# Reading a minibinder interface on an FMN reductase-like protein

The surface this binder covers is a stretch of strand, the loops around it and the flanks of nearby helices, where exposed prolines and other nonpolar side chains mix with polar groups. It belongs to an NADPH-dependent FMN reductase-like domain-containing protein from Saccharomycetaceae. The 63-residue minibinder meets it with an N-terminal loop and two helices.

Target sequence: MKEFTIGVIIGSTRSARICPMVTQYVVDTINSQQWQKSFTLSVVDLKVWNLPMFDEPKVPATIKQSEDYEHDISRKWSKEVSTYDAFIFIAPQYNWGYPSCLKNAIDYLFNEWTGKPAMIVTYGSHGGEKCYSQLKQVLEGLNMKVSDQGVLICYPTKKEILNGIPRDFHFDQLPGLDEIVKHAFSRLLSL

Starting binder: MAAHLDSYSSDELVKYYEFFKKAYEKYDKIVKSGNGTEADKIALYHAKIMYKRFKQAVIDDQQ

Predicted complex (target, then binder):
């Protein structure tokens, strides 16, 4: 039986990244309750994928089959993305936008994204509002069904307030965040 | 209103505004007392911004 499978994309690759911690928190929060729909969450770590800079000779929109990509890595990435029915994109705000590794992964493909529901989770000192807005615009441009409910996680990044995230810190300690994540996920499932 | 809150009903906006107001007040008191951990300071930062965000969303919704 084919289950509804959701790709949870870790959209950061830098060595000091906290994106995996945010991702784990989101996954655990979703799995902490029963839902009216059966699904599987599968984590897709762009650092592990280590996609080279996009360099396909054909415009991705013209490619209808995974086998038609020139490079083996493009074919593998296309097949991976094709297995998912929906996505959760998790990304920090970098330089007024979303990370280059995520743009690269998105740019590899076109038809594999089209028509699929997407939920966006961003984080940063102001929740990653610029990252959220730009990523939403891109995903809508790919004709994805982008949830009208994002999750923008605020935590201090200034040296004066905090010199990095403490080792004993967990995102479940942020008041009300679990309910916001669950609300956003319910909106994703209704698409 | 911020686009990521468009799916919230008016009742939900008020509910979260009141929740985050209380959370902000709680963590502000803890941190000001000098007994706050680094985790408490992070919780305060989050609660303050969420309070401001939902406060503005309630105002925008009433227009």
């Amino acid at each position: 039986m084919k289950e509804f499978t959701i790709g949870v994309i870790i959209g950061s690759t830098r060595s000091a990244r906290i994106c995996p911690m945010v991702t784990q928190y989101v996954v655990d929060t979703i799995n902490s309750q029963q839902w009216q729909k059966s699904f599987t969450l599968s984590v897709v770590d762009l650092k592990v994928w280590n996609l080279p800079m996009f360099d396909e000779p054909k415009v991705p929109a013209t490619i209808k089959q995974s086998e038609d990509y020139e490079h083996d890595i493009s074919r593998k990435w296309s097949k991976e993305v094709s297995t998912y029915d929906a996505f959760i994109f998790i990304a920090p705000q970098y330089n007024w936008g979303y990370p280059s590794c995520l743009k690269n992964a998105i740019d590899y493909l076109f038809n594999e994204w089209t028509g699929k529901p997407a939920m966006i989770v961003t984080y940063g000192s102001h929740g990653g509002e610029k990252c959220y807005s730009q990523l939403k615009q891109v995903l809508e441009g790919l004709n994805m069904k982008v949830s009208d409910q994002g999750v923008l996680i605020c935590y201090p990044t200034k040296k004066e307030i905090l010199n990095g995230i403490p080792r004993d810190f967990h995102f479940d300690q942020l008041p009300g965040l679990d309910e916001i994540v669950k609300h956003a996920f319910s909106r994703l499932l209704s698409l | 209103m911020a686009a990521h809150l468009d799916s919230y009903s008016s009742d939900e906006l008020v509910k979260y505004y009141e929740f985050f107001k209380k959370a902000y007040e709680k963590y502000d008191k803890i941190v000001k007392s000098g007994n706050g951990t680094e985790a408490d300071k992070i919780a305060l930062y989050h609660a303050k911004i969420m309070y401001k965000r939902f406060k503005q969303a309630v105002i925008d919704d009433q227009q």

All structures and outcomes here are computed, and none has been confirmed by experiment. Residues numbered above 100 are the target's, and the rest are the binder's. Each mutant is built from and compared with the current lead, which at first is the starting binder.

## The helices and the surface around P175

Q: Y27, in helix 1, rests on the target's P175. R53, in helix 2, forms a salt bridge with E129 and hydrogen bonds to the backbone of H126 and L152. Could Y27N+R53F boost the binder's affinity?

A: No, predicted binding falls sharply, and no reliable bound arrangement emerges. Phenylalanine cannot supply arginine's charge or hydrogen bonds, and asparagine offers proline little nonpolar surface. Either loss could be responsible.

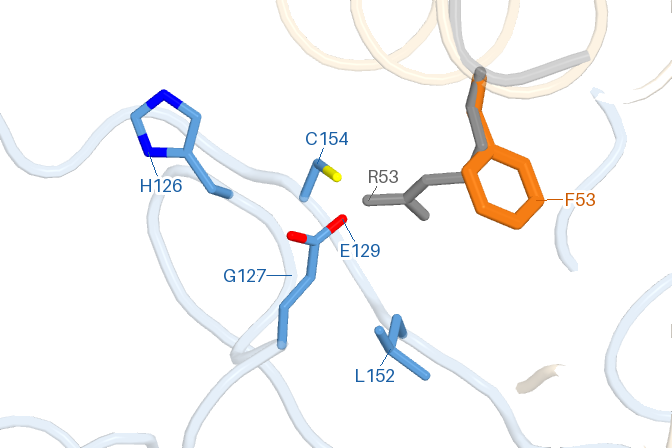
R53F near the target's H126, E129 and L152, with the mutant laid onto the earlier pose, the old side chain gray, the new one orange and target residues blue. Here and below, any dashes link polar atoms that lie close in one sampled model; a bond that most other predictions lack is treated as absent in the text.

Q: F19 lies against the target's P175 and G176, while I42 nestles among P156, L162, P166 and F169. True or false: F19D+I42H strengthens binding.

A: False; predicted binding gets weaker. D19 makes no lasting contact, H42 keeps only P156, and Y8 slips off H183. Both edits bring polar groups to largely nonpolar surfaces, which probably explains the decline.

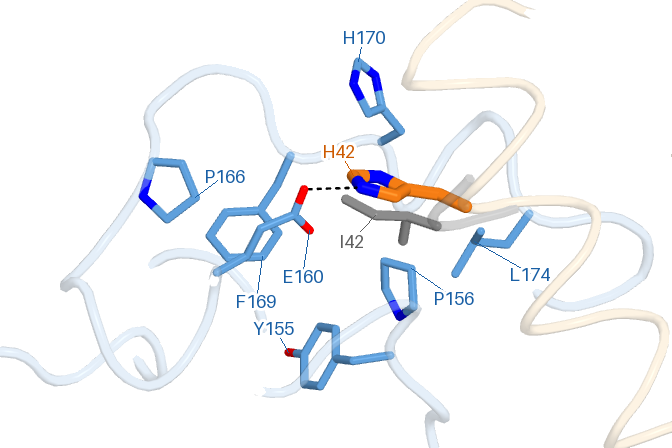
I42H with the target's P156, P166, F169 and L174.

Q: Y8, in the N-terminal loop, leans on the target's Q149 and H183, and A43 grazes Q173, L174 and P175. With Y8H+A43G, does the binder become less sticky?

A: Yes, it is predicted to be much less sticky, and its position on the target becomes uncertain. Histidine offers a smaller ring for packing, and glycine may loosen helix 2, though the two effects cannot be separated.

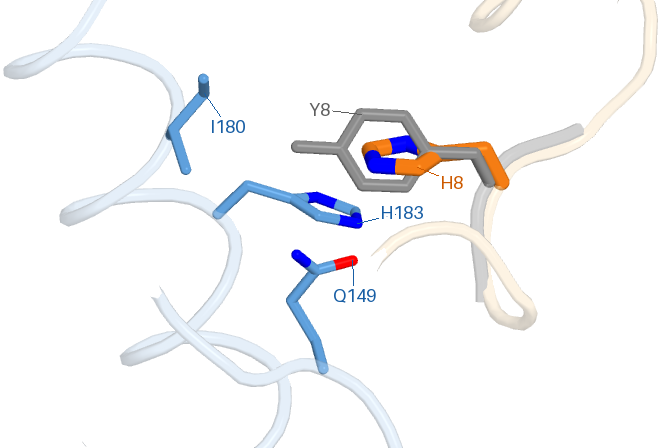
Y8H beside the target's Q149, I180 and H183.

Q: F19 covers the target's P175 and G176, and A43 only brushes Q173 to P175. After F19Q+A43N, does the binder hold on more or less tightly?

A: Far less tightly, the prediction suggests. N43 reaches P175, but Q19 finds no stable partner and R53 loses its hydrogen bond to L152. Giving up the aromatic ring is a plausible cost, as is crowding a polar amide against proline.

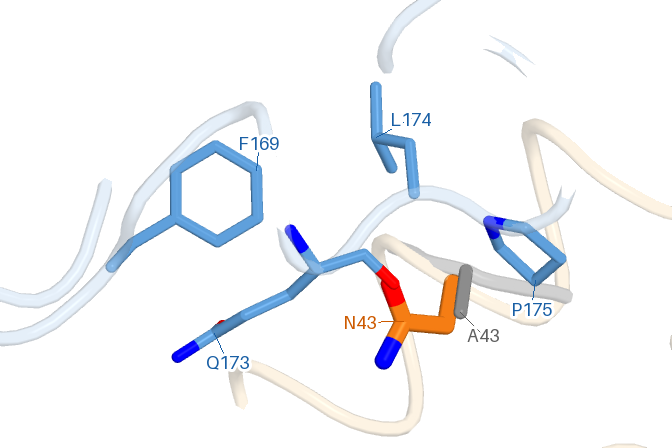
A43N next to the target's F169, Q173, L174 and P175.

Q: Y27 touches the target's P175, and I42 sits against P156, L162, P166 and F169. Could Y27V+I42W boost affinity?

A: No, it is expected to reduce binding greatly. W42 spreads across Y155, P156, I165, P166, F169 and L174, and Y8 gains a hydrogen bond to Q149, but V27 falls short of the target. The lost ring at 27 or awkward bulk at 42 may outweigh the gains. Touching more residues does not guarantee a better fit.

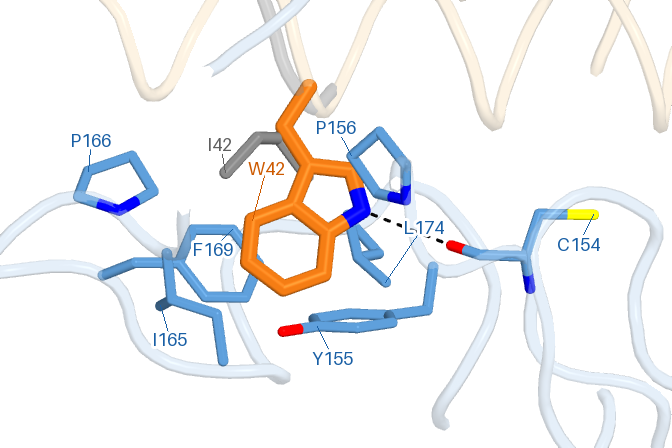
I42W among the target's Y155, P156, I165, P166, F169 and L174.

## The aromatic face and the N-terminal loop

Q: F19 contacts the target's P175 and G176, F20 contacts G176 and I180, and F54 just reaches I180. True or false: F19L+F20L+F54L strengthens binding.

A: False; modelled binding weakens. L19 only skims G176, L20 shifts to P175, L54 loses touch, and R53's bond to L152 disappears. Leucine keeps the nonpolar character, so the broad shape of the rings probably matters here.

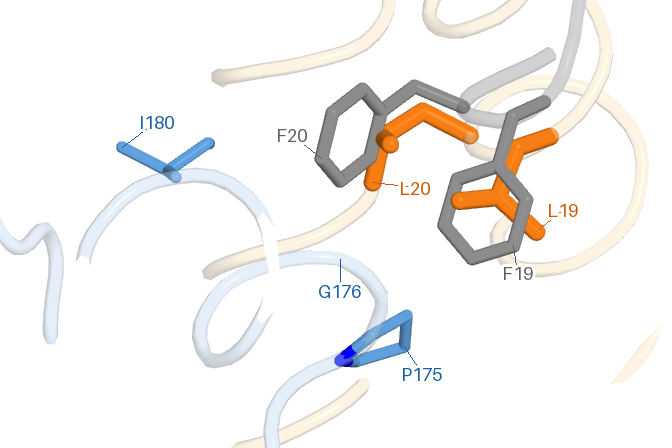
F19L and F20L facing the target's P175, G176 and I180.

Q: L5 has no consistent contact with the target, while Y8 packs against Q149 and H183. Does L5Y+Y8Q make the binder less sticky?

A: Yes, less sticky in the prediction. Y5 also stays clear of the target. Q8 hydrogen bonds to Q149 and H183, and H46 gains a bond to the backbone of C154. Exposed hydrogen bonds compete with water, so they may be a poor trade for tyrosine's packing.

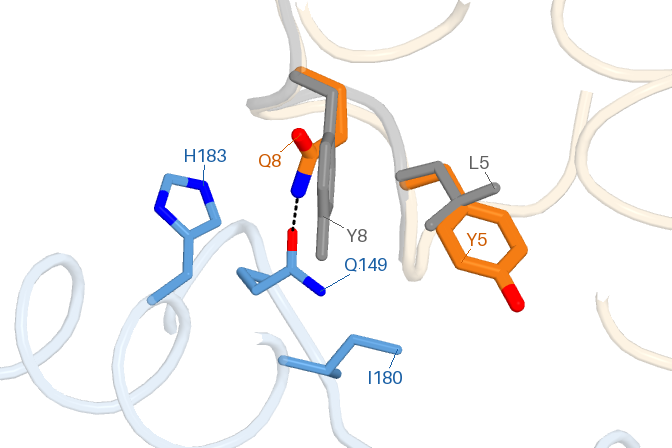
L5Y and Y8Q with the target's Q149, I180 and H183.

Q: L5 is free of the target, and Y27 rests on P175. After L5I+Y27V, is binding more or less tight?

A: Less tight, by the prediction. Neither new side chain keeps a contact, H4 leaves Y132, and R53 loses its bond to L152. Valine again fails to reach P175, making position 27 a suspect, although I5 could also disturb the loop.

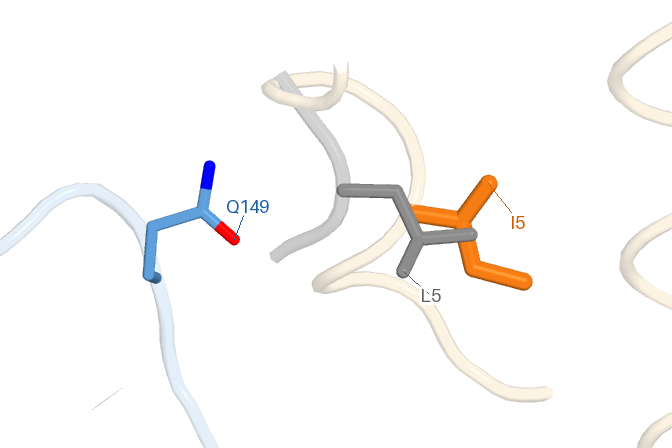
L5I near the target's Q149.

Q: S7 lies against the target's D148 and Q149, hydrogen bonding to the latter, and A43 grazes Q173 to P175. Y45 bonds to the backbone of S125 and packs against it, C154, Y155, P156 and I161. Could S7K+A43W+Y45S boost affinity?

A: No, it likely reduces binding, and the modelled binder docks differently. W43 now meets H126, G127, L152 and C154 and hydrogen bonds to E129. S45 bonds to Q149, while K7 skims Q173. Adding bulk at 43 while removing it at 45 may make the original fit untenable.

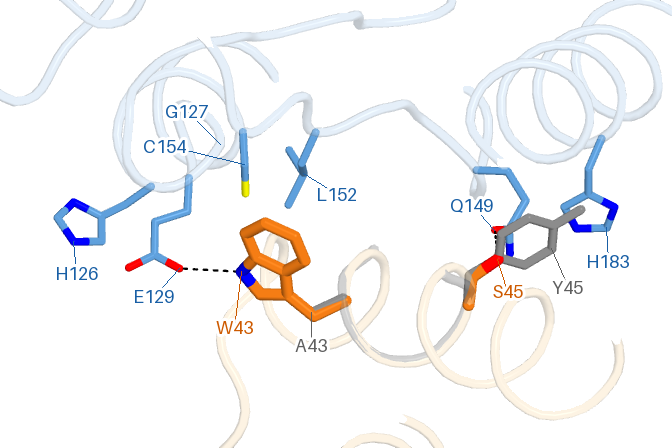
A43W and Y45S with the target's H126, E129, Q149, L152 and C154, the old binder laid onto the new pose.

## The surfaces around P156 and P175

Q: I42 occupies the target's patch of P156, L162, P166 and F169, and A43 lightly meets Q173 to P175. True or false: I42E+A43G strengthens binding.

A: False; predicted binding is far weaker, with no dependable placement of the binder. Burying glutamate among nonpolar groups is costly, and glycine tends to destabilize helices. Either could account for the result.

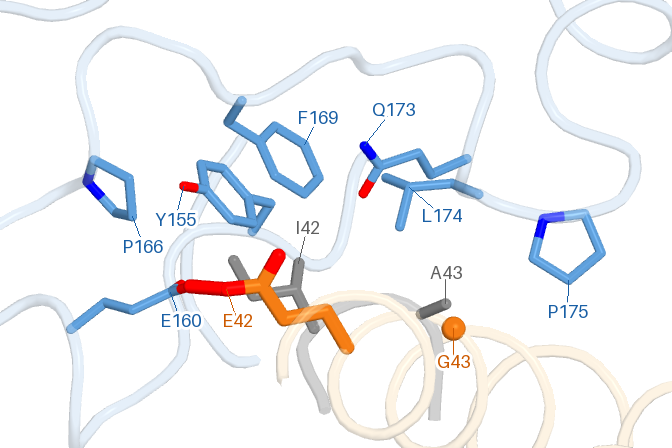
I42E and A43G near the target's Y155, P166, F169, L174 and P175.

Q: Y27 contacts the target's P175, while Y45 bonds to the S125 backbone and covers C154 to P156 and I161. With Y27M+Y45H, is the binder less sticky?

A: Yes, it is computed to be less sticky. H45 preserves the S125 bond and packs against C154 and P156, but M27 makes no stable contact. I49 picks up H126, and I42 lets go of L162. Since histidine keeps much of tyrosine's role at 45, losing the ring at 27 looks the likelier cause.

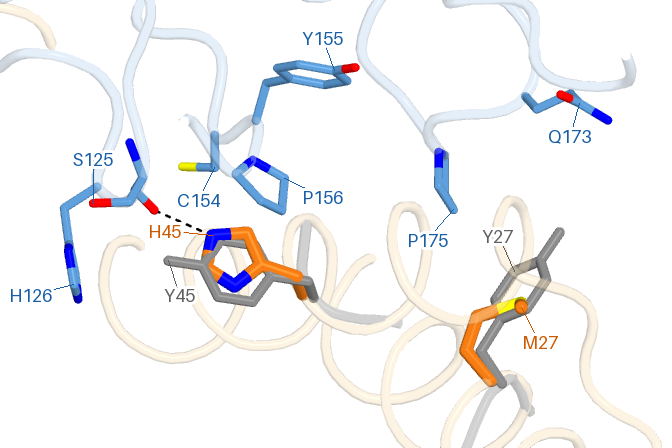
Y27M and Y45H with the target's S125, C154, P156 and P175.

Q: F19 lies over the target's P175 and G176, and A23 also touches P175. After F19Y+A23I, does the binder hold on more or less tightly?

A: Less tightly, it seems from the model. Y19 touches G176 and E179 but no longer P175, while I23 stays on that proline. A43 moves onto P175 and H46 stops packing there. The added bulk may upset a snug arrangement around the ring.

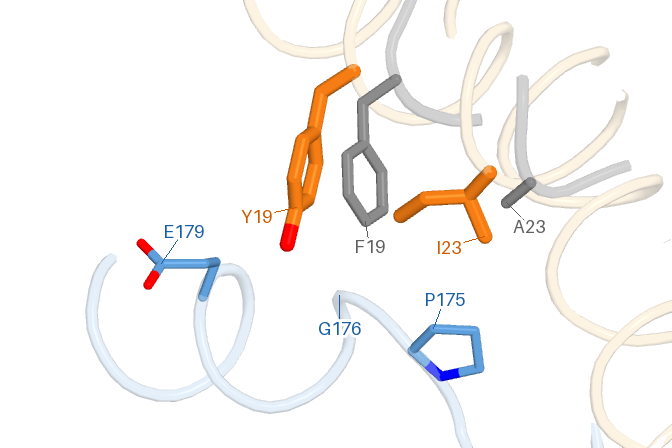
F19Y and A23I beside the target's P175, G176 and E179.

Q: Y45 spans the target's S125, C154 to P156 and I161. H46 packs against L174, P175 and L177 and bonds to the P175 backbone, and A47 brushes P175. Could Y45N+H46L+A47I boost affinity?

A: No, predicted binding drops steeply, and no convincing complex forms. Asparagine has less reach than tyrosine, leucine cannot make histidine's hydrogen bond, and isoleucine may crowd the site. Together they probably disrupt the center of the interface.

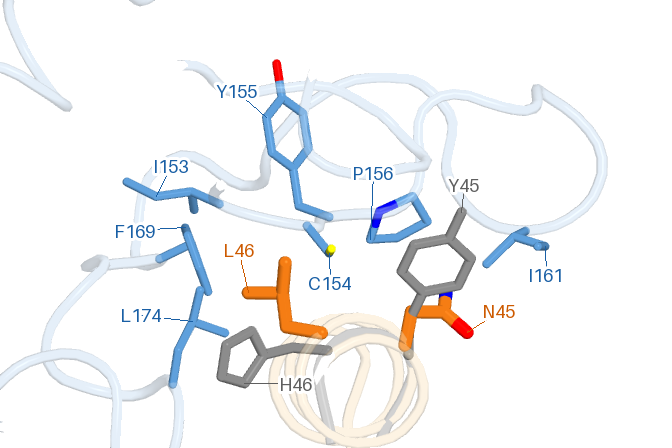
Y45N and H46L near the target's C154, Y155, P156 and L174, with the mutant laid onto the earlier pose.

## The loop and the edges of the interface

Q: S7 touches the target's D148 and hydrogen bonds to Q149, while Y45 bonds to S125 and covers C154 to P156 and I161. True or false: S7G+Y45H strengthens binding.

A: True, predicted binding improves, and this mutant becomes the current lead. The backbone of G7 bonds to Q149 and to the backbone of D148. H4 and D6 add backbone-to-backbone bonds with G150 and D148, respectively, and E12 meets H183. H45 keeps the S125 bond and touches C154 and T157, though I42 loses L162 and R53 loses its L152 bond.

Glycine's flexibility may let the loop lie along the target's backbone. Y45H has also appeared in a mutant predicted to be weaker, which points toward S7G, but neither edit is tested alone.

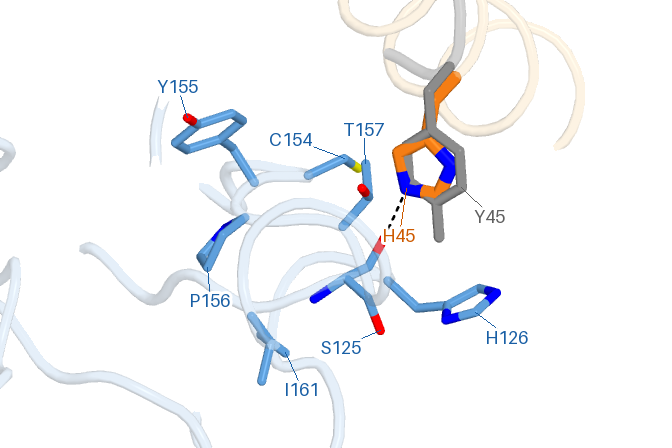
Y45H among the target's S125, C154, P156 and T157.

Q: In the current lead, H4 packs against the target's Y132, G150 and L152, and the backbones of H4 and D6 bond to G150 and D148, respectively. Does H4Y+D6R make the binder less sticky?

A: No, it is predicted to become stickier, and both edits join the current lead. Y4 keeps histidine's contacts and also reaches E129, with packing and a hydrogen bond. A3 meets K136 and R53 regains its L152 bond, while R6 merely grazes D148. Tyrosine's longer reach is a plausible explanation, though arginine's charge might also help near this acidic residue.

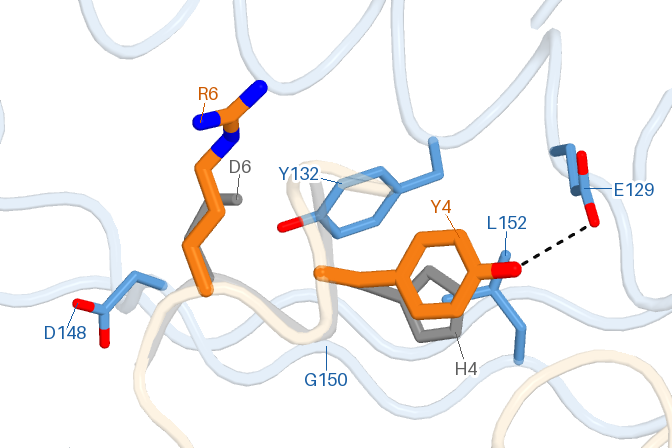
H4Y and D6R with the target's E129, Y132, D148, G150 and L152.

Q: Y16 rests on the target's I180, E38 rests on P166, and A39 just reaches Q173. After Y16F+E38D+A39I, is binding more or less tight?

A: Tighter, according to the prediction, so all three edits enter the current lead. F16 packs against E179, I180 and H183, and I39 reaches D168 and Q173, while D38 only skims I161 and P166. Dropping the hydroxyl may let the ring settle against the target's helix, and isoleucine may fill space that alanine leaves open. Their shares of the gain are unknown.

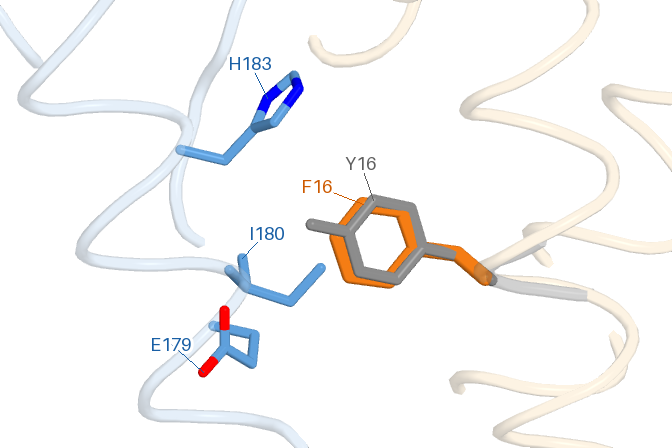
Y16F against the target's E179, I180 and H183.

Q: F16 contacts the target's E179, I180 and H183, F19 covers P175 and G176, and A43 grazes Q173 to P175. Could F16Y+F19L+A43V boost affinity?

A: No, it is expected to reduce binding, so the current lead stands. Y16 loses H183, L19 keeps both partners, and V43 presses on P175. Elsewhere, Y27 leaves P175, G7 loses its backbone bond to D148, and I39 trades Q173 for F169. Small changes of shape may shift the whole binder, with no single edit clearly at fault.

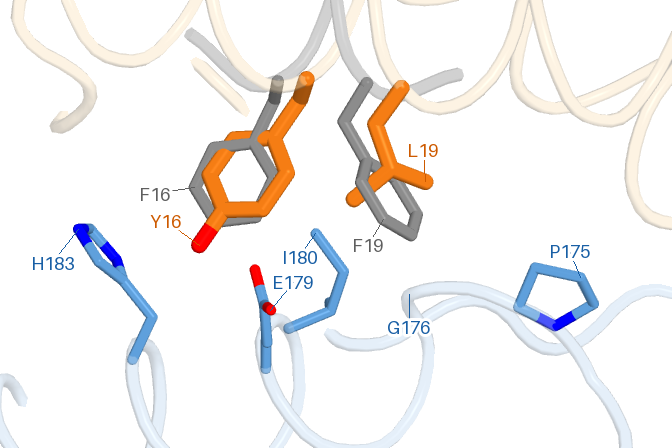
F16Y and F19L facing the target's P175, G176, E179, I180 and H183.

## The whole interface

The best design carries H4Y+D6R+S7G+Y16F+E38D+A39I+Y45H. It is predicted to bind far better than the starting binder, with a confidently modelled interface.

Final binder: MAAYLRGYSSDELVKFYEFFKKAYEKYDKIVKSGNGTDIDKIALHHAKIMYKRFKQAVIDDQQ

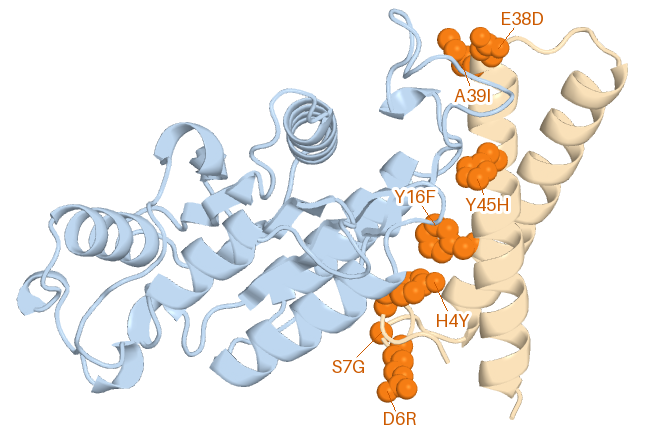
The final complex, with the target pale blue, the binder pale orange and side chains that differ from the start shown as orange spheres.

Every mutant combines edits, so preferences at single positions remain inferences. Along the target's P175 to H183 surface, the predictions favor aromatic rings: phenylalanine at 16, 19 and 20, and tyrosine at 8 and 27. Alanine at 23 and 43 leaves room around P175.

On helix 2, they favor a medium-sized nonpolar side chain, I42, against the target's P156, P166 and F169, with I39 nearby. Rings that can hydrogen bond suit 45 and 46, where they reach the backbone of S125 and P175. R53 supplies a positive charge for E129 and further backbone bonds. In the N-terminal loop, the favored combination is Y4, reaching E129 and Y132, with G7 lying close to D148 and Q149.

The predictions argue against replacing the rings at 8, 19, 20 and 27 with smaller or nonaromatic side chains, putting polar or very bulky residues at 42, swapping A43 for glycine or anything larger, and removing the hydrogen-bonding groups at 46 and 53.